# Swapping residues in a nanobody against a ketosteroid isomerase-like protein

The starting design was a nanobody modelled against a bacterial ketosteroid isomerase-like protein.

Target sequence: MTTESEVLAVSAAWDAALVRNDAEAVAAVMADGWVYVGPTGPTPKADIVGWIASGQLAHHTMEIVGDARVVAYGDSAIVTARKQSTGAWNGVDYTADEWISEVFVRNADGWLCVLSHKCPTEL

Starting binder sequence: DVQLVESGGGLVQAGGSLRLSCAASGFTLSRYGMYWGRQAPGKGREWVSGIFGSDTNTAYASSVKGRFTISRDNAKNTLYLQMNNLKPEDTALYYCVKSPYTSIFDLLKNPGDDYWGQGTQVTVSS

Predicted structure:
Amino acid sequence: MTTESEVLAVSAAWDAALVRNDAEAVAAVMADGWVYVGPTGPTPKADIVGWIASGQLAHHTMEIVGDARVVAYGDSAIVTARKQSTGAWNGVDYTADEWISEVFVRNADGWLCVLSHKCPTEL
Amino acid sequence: DVQLVESGGGLVQAGGSLRLSCAASGFTLSRYGMYWGRQAPGKGREWVSGIFGSDTNTAYASSVKGRFTISRDNAKNTLYLQMNNLKPEDTALYYCVKSPYTSIFDLLKNPGDDYWGQGTQVTVSS
């Protein structure tokens, strides 16, 4: 299995955990210092995991549109994909279509995501 | 100057339909998150439906999902809300709202410094 294939498999398993709303499985892919970055700035791992655990944030579907791009740099890798997803926040259902980059680093236990960065798709 | 002008409200019987319009000026509507809020008599403001970034980035309150459709016409700088199968509980003053955010999650998590129009009244009789 190539490094790129290995990282893509971790990213795919993470997406599956998100769609199951399995807070423990989601947290296992995230480094302690992981952050989500969107227009309001960084949101830490504890917030995302906590919102999933409480049901305040839910994911229903998540699909990659087209191909994912993965590039490895030794013990680091970047996965970039366009994803269409559905979920809910505090009872408001949403659909999202976003470009997402995920930065992974390898440690003794495998690959961990250290950063997720999103931007919306253009019209 | 930023302006949001809502129209299309009125009196309709239960089960009926209305289409709300919001003409935006002073900014490019497609570069911002846009949403509809509403306020029923004696109640707080309720988030109804939003559209952010591309037209595939939408959100709906559970009370309106499947009945309401948000859309926009970028050439006309206009936001729309198609409201079908209206119910008496949909009676409210409906507001067009400009958000500084283009991400649904960031807006819903942190509703920020939004700009609200004057509203258009929707009244649904039983």

All structures and binding effects here were predicted, not measured. Numbering runs sequentially along each chain, without an antibody scheme.

The binder's CDR2 loop and adjoining framework ran alongside a target strand, from Asp93 to Asp97, held by backbone hydrogen bonds and a salt bridge from binder Lys65. Its CDR3 loop lay against target aromatics, including Tyr36, Trp51 and Trp89, and the target loop around Pro39 and Thr40. This design was the first running best.

## 1. Asp55 to Ser and Phe105 to Leu

Binder Asp55, in CDR2, only grazed target Leu123, while Phe105, in CDR3, nestled among target Tyr36, Ile48, Trp51, Leu57 and Trp89. The variant carrying serine and leucine there was predicted to be less able to bind.

No reliable pose emerged, and neither swap was kept. Leucine may have underfilled the aromatic pocket, but the two effects could not be separated.

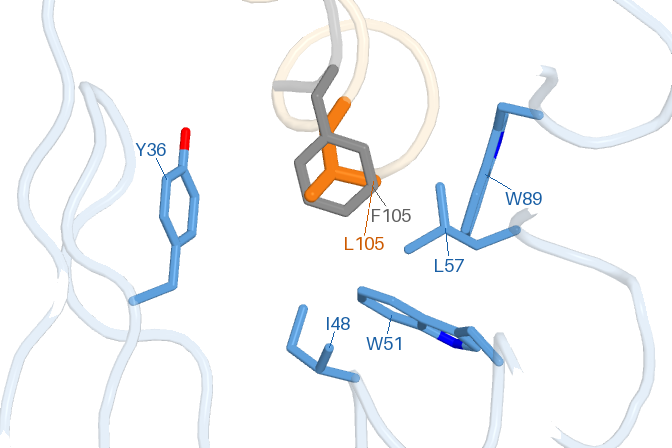
Phe105 to Leu, with the old side chain gray, the new one orange, and target Tyr36, Ile48, Trp51, Leu57 and Trp89 blue. In every panel, a dashed line is a polar contact in that particular model; some don't hold up in repeat predictions, and the text doesn't count them.

## 2. Lys109 to Arg

In CDR3, binder Lys109 hydrogen-bonded to target Thr40 and Thr43 and leaned on Trp51. Modelling indicated that arginine weakened the interface, so the running best stood.

Arginine kept target Thr40 and Trp51 and reached Trp89, but lost Thr43. Two other hydrogen bonds disappeared, from binder Asp106 to the target Thr40 backbone and from the binder Leu108 backbone to target Trp89. The broader side chain may have unsettled its neighbours in this version of the loop.

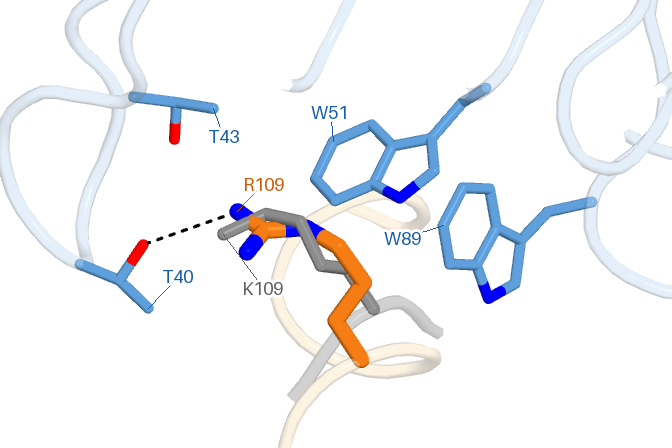
Lys109 to Arg beside target Thr40, Thr43, Trp51 and Trp89.

## 3. Asn57 to Tyr and Lys109 to Arg

This variant paired the same arginine with a swap of binder Asn57, which rested against target Ala96 and Asp97 and hydrogen-bonded to the latter's backbone. The computed consequence for complex formation was a large loss.

The variant had no dependable pose and was dropped. Arginine alone had cost less, suggesting that tyrosine fitted poorly beside the target strand.

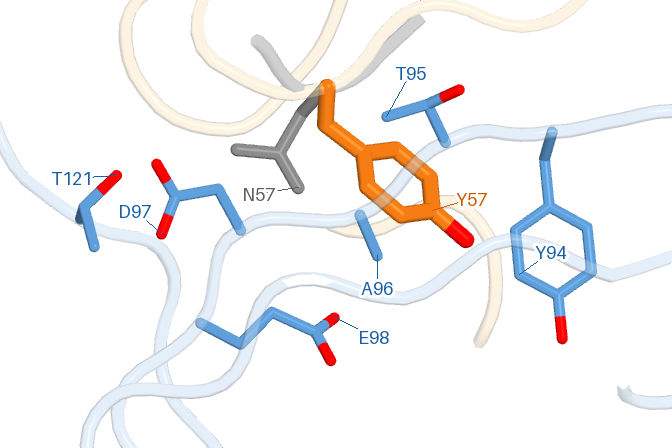
Asn57 to Tyr, laid onto the earlier design's pose, with target Tyr94 through Glu98 and Thr121.

## 4. Asn57 to Thr

Here binder Asn57, CDR2's link to the target Asp97 backbone, changed alone. Threonine was expected to leave the binder far less able to bind, and was not kept.

Its contacts could not be assigned with confidence. Although polar, threonine is shorter and branched, so it probably could not reproduce the amide's hydrogen bond.

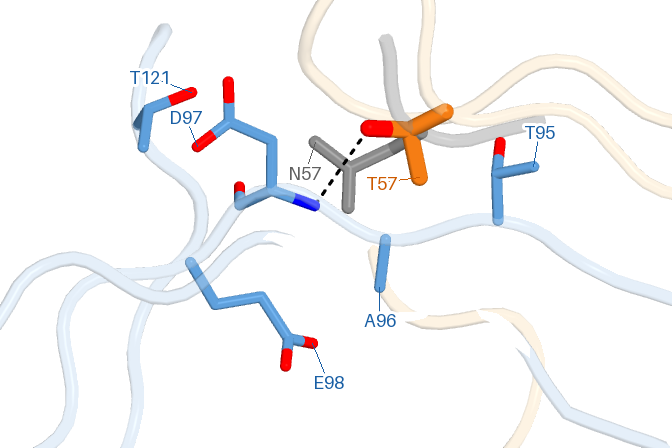
Asn57 to Thr near target Thr95 through Glu98 and Thr121.

## 5. Asp55 to Pro and Phe105 to Leu

Leucine again replaced the binder's pocket-filling Phe105, while proline replaced Asp55 at the fringe near target Leu123. In the model, the pair greatly weakened the interface and was discarded.

There was no trustworthy pose. The drop exceeded that of variant 1, perhaps because proline constrained the CDR2 backbone more than serine did.

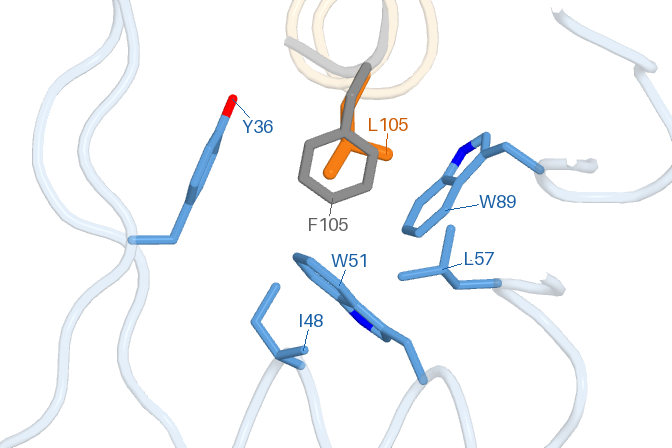
Phe105 to Leu among target Tyr36, Ile48, Trp51, Leu57 and Trp89.

## 6. Phe105 to Glu

This swap alone replaced the binder ring lodged among the target's aromatic and aliphatic side chains. The predicted result was a large loss of binding, so phenylalanine stayed.

No clear pose was found. Burying a carboxylate in this greasy pocket would likely strip away its water with little in return.

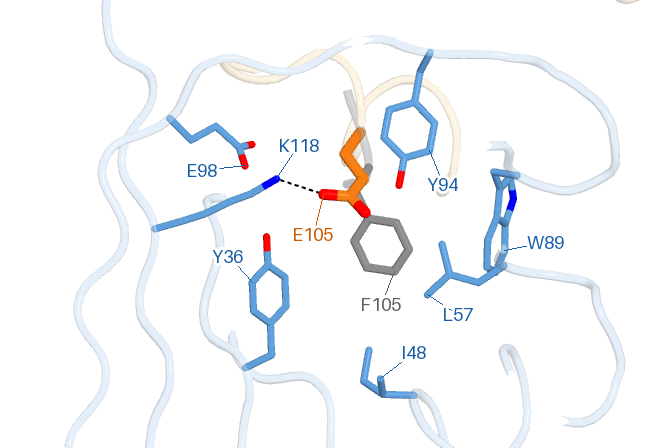
Phe105 to Glu with target residues including Tyr36, Ile48, Leu57 and Trp89.

## 7. Ser103 to Leu

Binder Ser103, in CDR3, touched only target Pro39. The leucine variant was predicted to be better able to bind and became the running best.

Leucine retained that contact and reached target Glu98, Lys118, Cys119 and Pro120, while binder Tyr101 also met target Pro39. The added packing apparently outweighed hydrogen bonds lost from binder Thr56, Leu108 and Lys109.

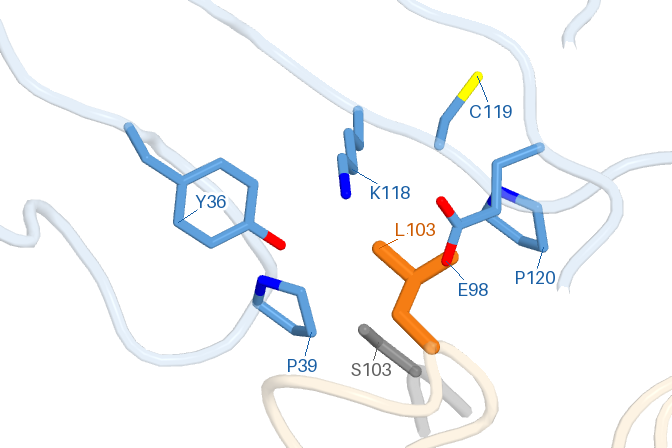
Ser103 to Leu beside target Pro39, Glu98, Lys118, Cys119 and Pro120.

## 8. Ile104 to Gly

The next binder residue, Ile104, lay against target Tyr94. Modelling indicated that glycine sharply weakened the interface, and isoleucine was retained.

The pose was uncertain. Removing the side chain probably sacrificed hydrophobic contact and may also have loosened CDR3.

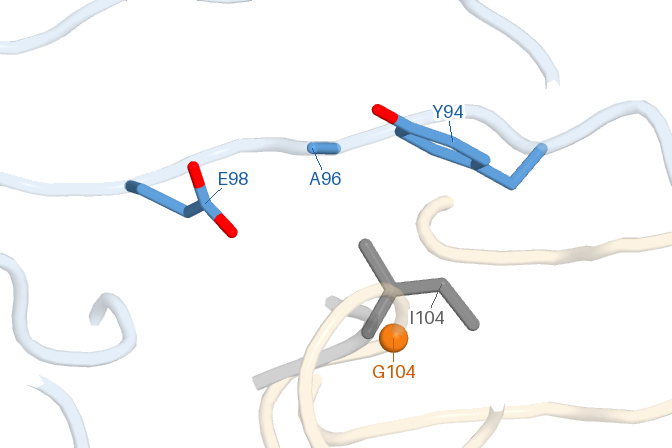
Ile104 to Gly near target Tyr94, Ala96 and Glu98.

## 9. Thr56 to Arg and Lys109 to Arg

In the running best, binder Thr56 only brushed target Thr95, and binder Lys109 now rested on target Trp51 and Trp89. The computed consequence of two arginines was a gain in binding, and both were carried forward with Leu103.

Binder Arg56 formed a salt bridge with target Asp97, despite approaching the like charge of target Arg82. Binder Arg109 kept both tryptophan contacts. The salt bridge offered a plausible explanation, but neither swap was tested alone in this background.

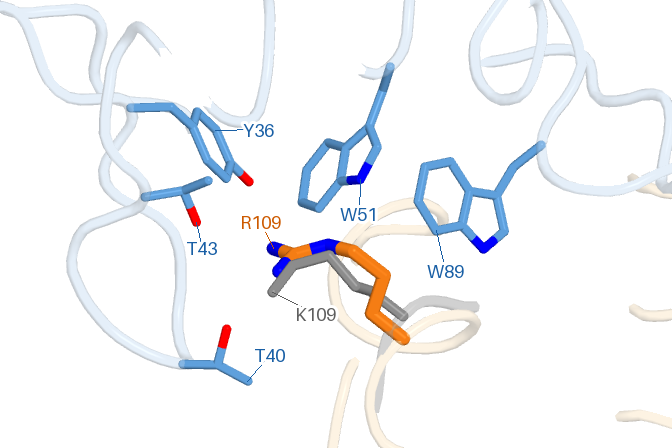
Lys109 to Arg with target Tyr36, Thr40, Thr43, Trp51 and Trp89.

## 10. Ser54 to Gln

Binder Ser54, in CDR2, now sat against target Leu123. Glutamine was expected to leave the binder about as able to bind, so the running best was unchanged.

It traded that contact for a hydrogen bond to the target Glu122 backbone, possibly worth little where water could compete.

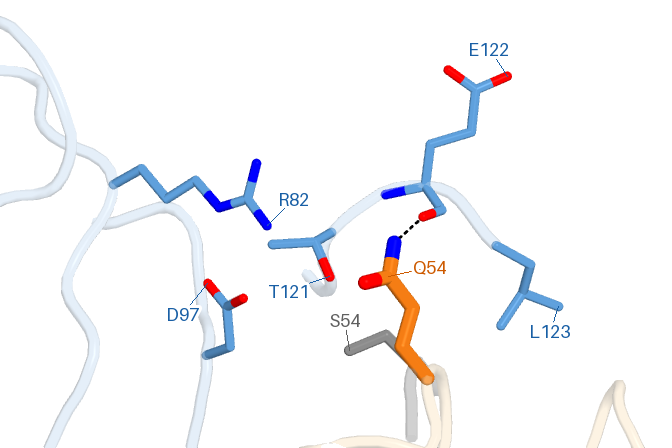
Ser54 to Gln near target Thr121, Glu122 and Leu123.

## 11. Ile104 to Arg

Arginine replaced binder Ile104, the hydrophobic partner of target Tyr94. According to the model, this greatly weakened the interface, and it was set aside.

No convincing pose resulted. Together with the glycine variant, this suggested a need for compact nonpolar bulk here.

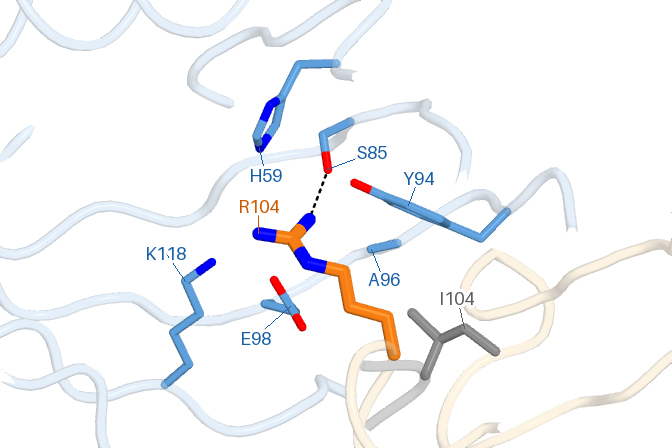
Ile104 to Arg with target His59, Ser85, Tyr94, Ala96, Glu98 and Lys118.

## 12. Ser54 to Ala

This swap removed the hydroxyl of binder Ser54, beside target Leu123. It made essentially no difference to predicted complex formation, and serine stayed.

Alanine merely skimmed target Thr121 and Glu122. With both larger and smaller residues tolerated, the position seemed to contribute little.

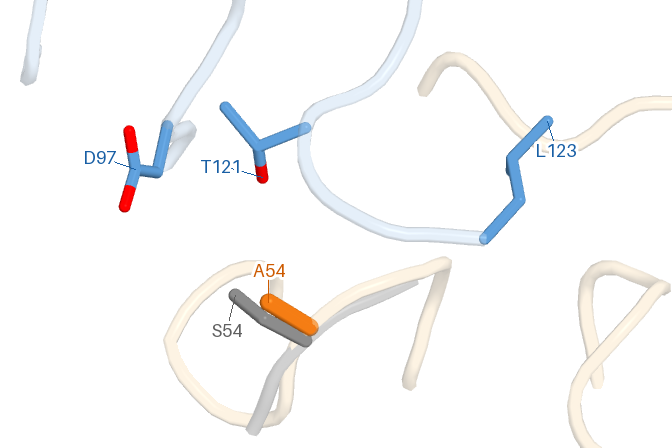
Ser54 to Ala near target Asp97, Thr121 and Leu123.

## 13. Asp106 to Ile

Binder Asp106, in CDR3, tucked against target Gly38 and Pro39, hydrogen-bonding to Tyr36 and to both the side chain and backbone of Thr40. The isoleucine variant was predicted to be far less able to bind and was dropped.

Its placement was unresolved, but isoleucine's side chain cannot accept hydrogen bonds, which likely left those target groups unsatisfied.

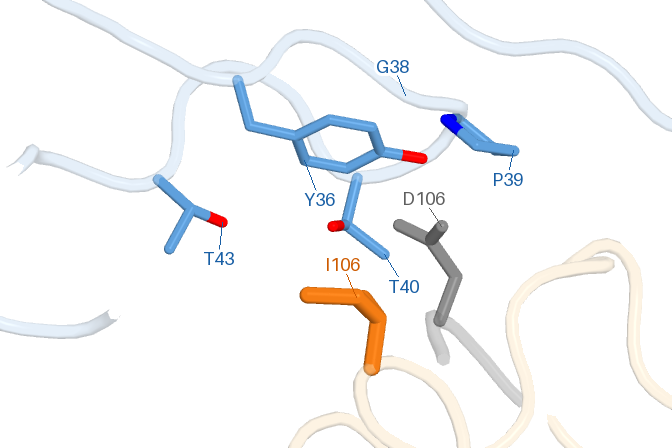
Asp106 to Ile beside target Tyr36, Gly38, Pro39, Thr40 and Thr43.

## 14. Leu108 to Ile

Binder Leu108, in CDR3, contacted target Trp89 and Val92. Modelling indicated that isoleucine strengthened the interface, making this the running best.

Isoleucine kept both partners and added target Tyr94. Binder Phe52 met target Pro120, binder Ile104 reached target Ala96, and binder Arg109 hydrogen-bonded to target Thr40. Meanwhile, binder Leu103 and Asn110 lost touch with target Glu98 and Thr40, respectively. Branching nearer the backbone may have seated the loop more snugly.

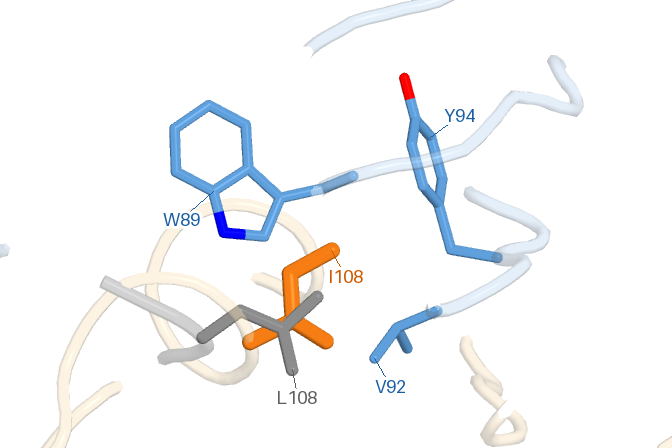
Leu108 to Ile against target Trp89, Val92 and Tyr94.

## 15. Gly53 to Tyr

Binder Gly53, in CDR2, scarcely reached target Leu123. The computed consequence of tyrosine was a large loss of binding, so glycine remained.

The ring met target Pro120 and Glu122, but binder Phe105 lost contact with target Tyr36. Bulk at the edge may have shifted the binder away from more valuable contacts.

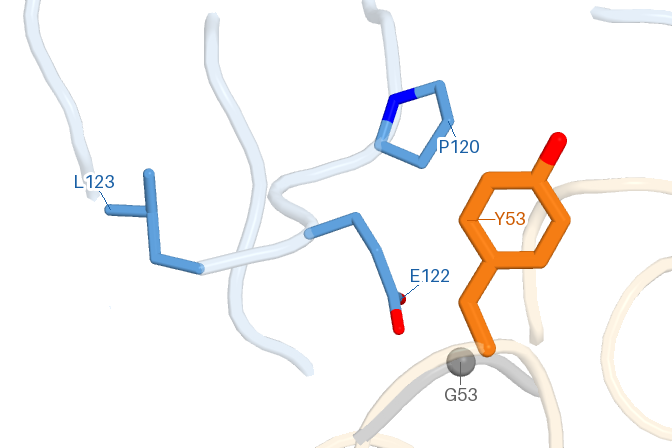
Gly53 to Tyr near target Pro120, Glu122 and Leu123.

## The final design and what this target wants

The overall best was variant 14, combining Thr56 to Arg, Ser103 to Leu, Leu108 to Ile and Lys109 to Arg. It had a confidently modelled interface and was predicted to bind far better than the start.

Final binder sequence: DVQLVESGGGLVQAGGSLRLSCAASGFTLSRYGMYWGRQAPGKGREWVSGIFGSDRNTAYASSVKGRFTISRDNAKNTLYLQMNNLKPEDTALYYCVKSPYTLIFDLIRNPGDDYWGQGTQVTVSS

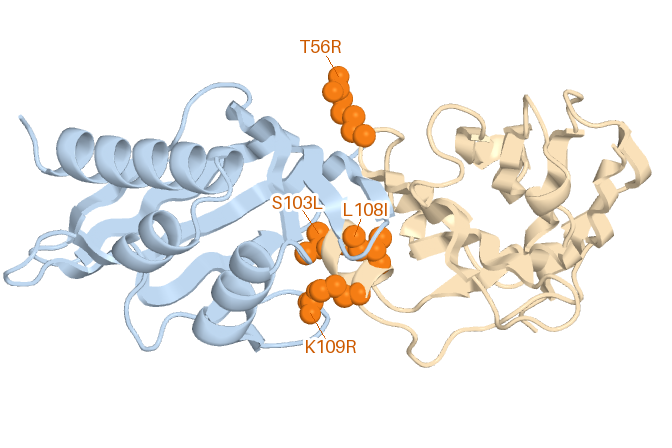
The final complex, with the target pale blue, the binder pale orange and side chains that differ from the start as orange spheres.

In the binder's CDR3, the predictions favored an aromatic Phe105 in the hydrophobic pocket and a hydrogen-bond acceptor, Asp106, facing target Tyr36 and Thr40. Around these they favored aliphatic packing: binder Leu103 against target Pro39 and Pro120, and binder Ile104 and Ile108 against target Tyr94.

Along the target strand, they favored keeping the backbone pairing and the amide of binder Asn57. Binder Arg56, near target Asp97, and binder Arg109 were favored as a pair, although Arg109 alone was disfavored in the starting design. Binder position 54 was permissive.

The predictions argued against charge at binder positions 104 and 105, removing the side chain at 104, a nonpolar residue at 106, bulk at 53 and, less certainly, proline at 55.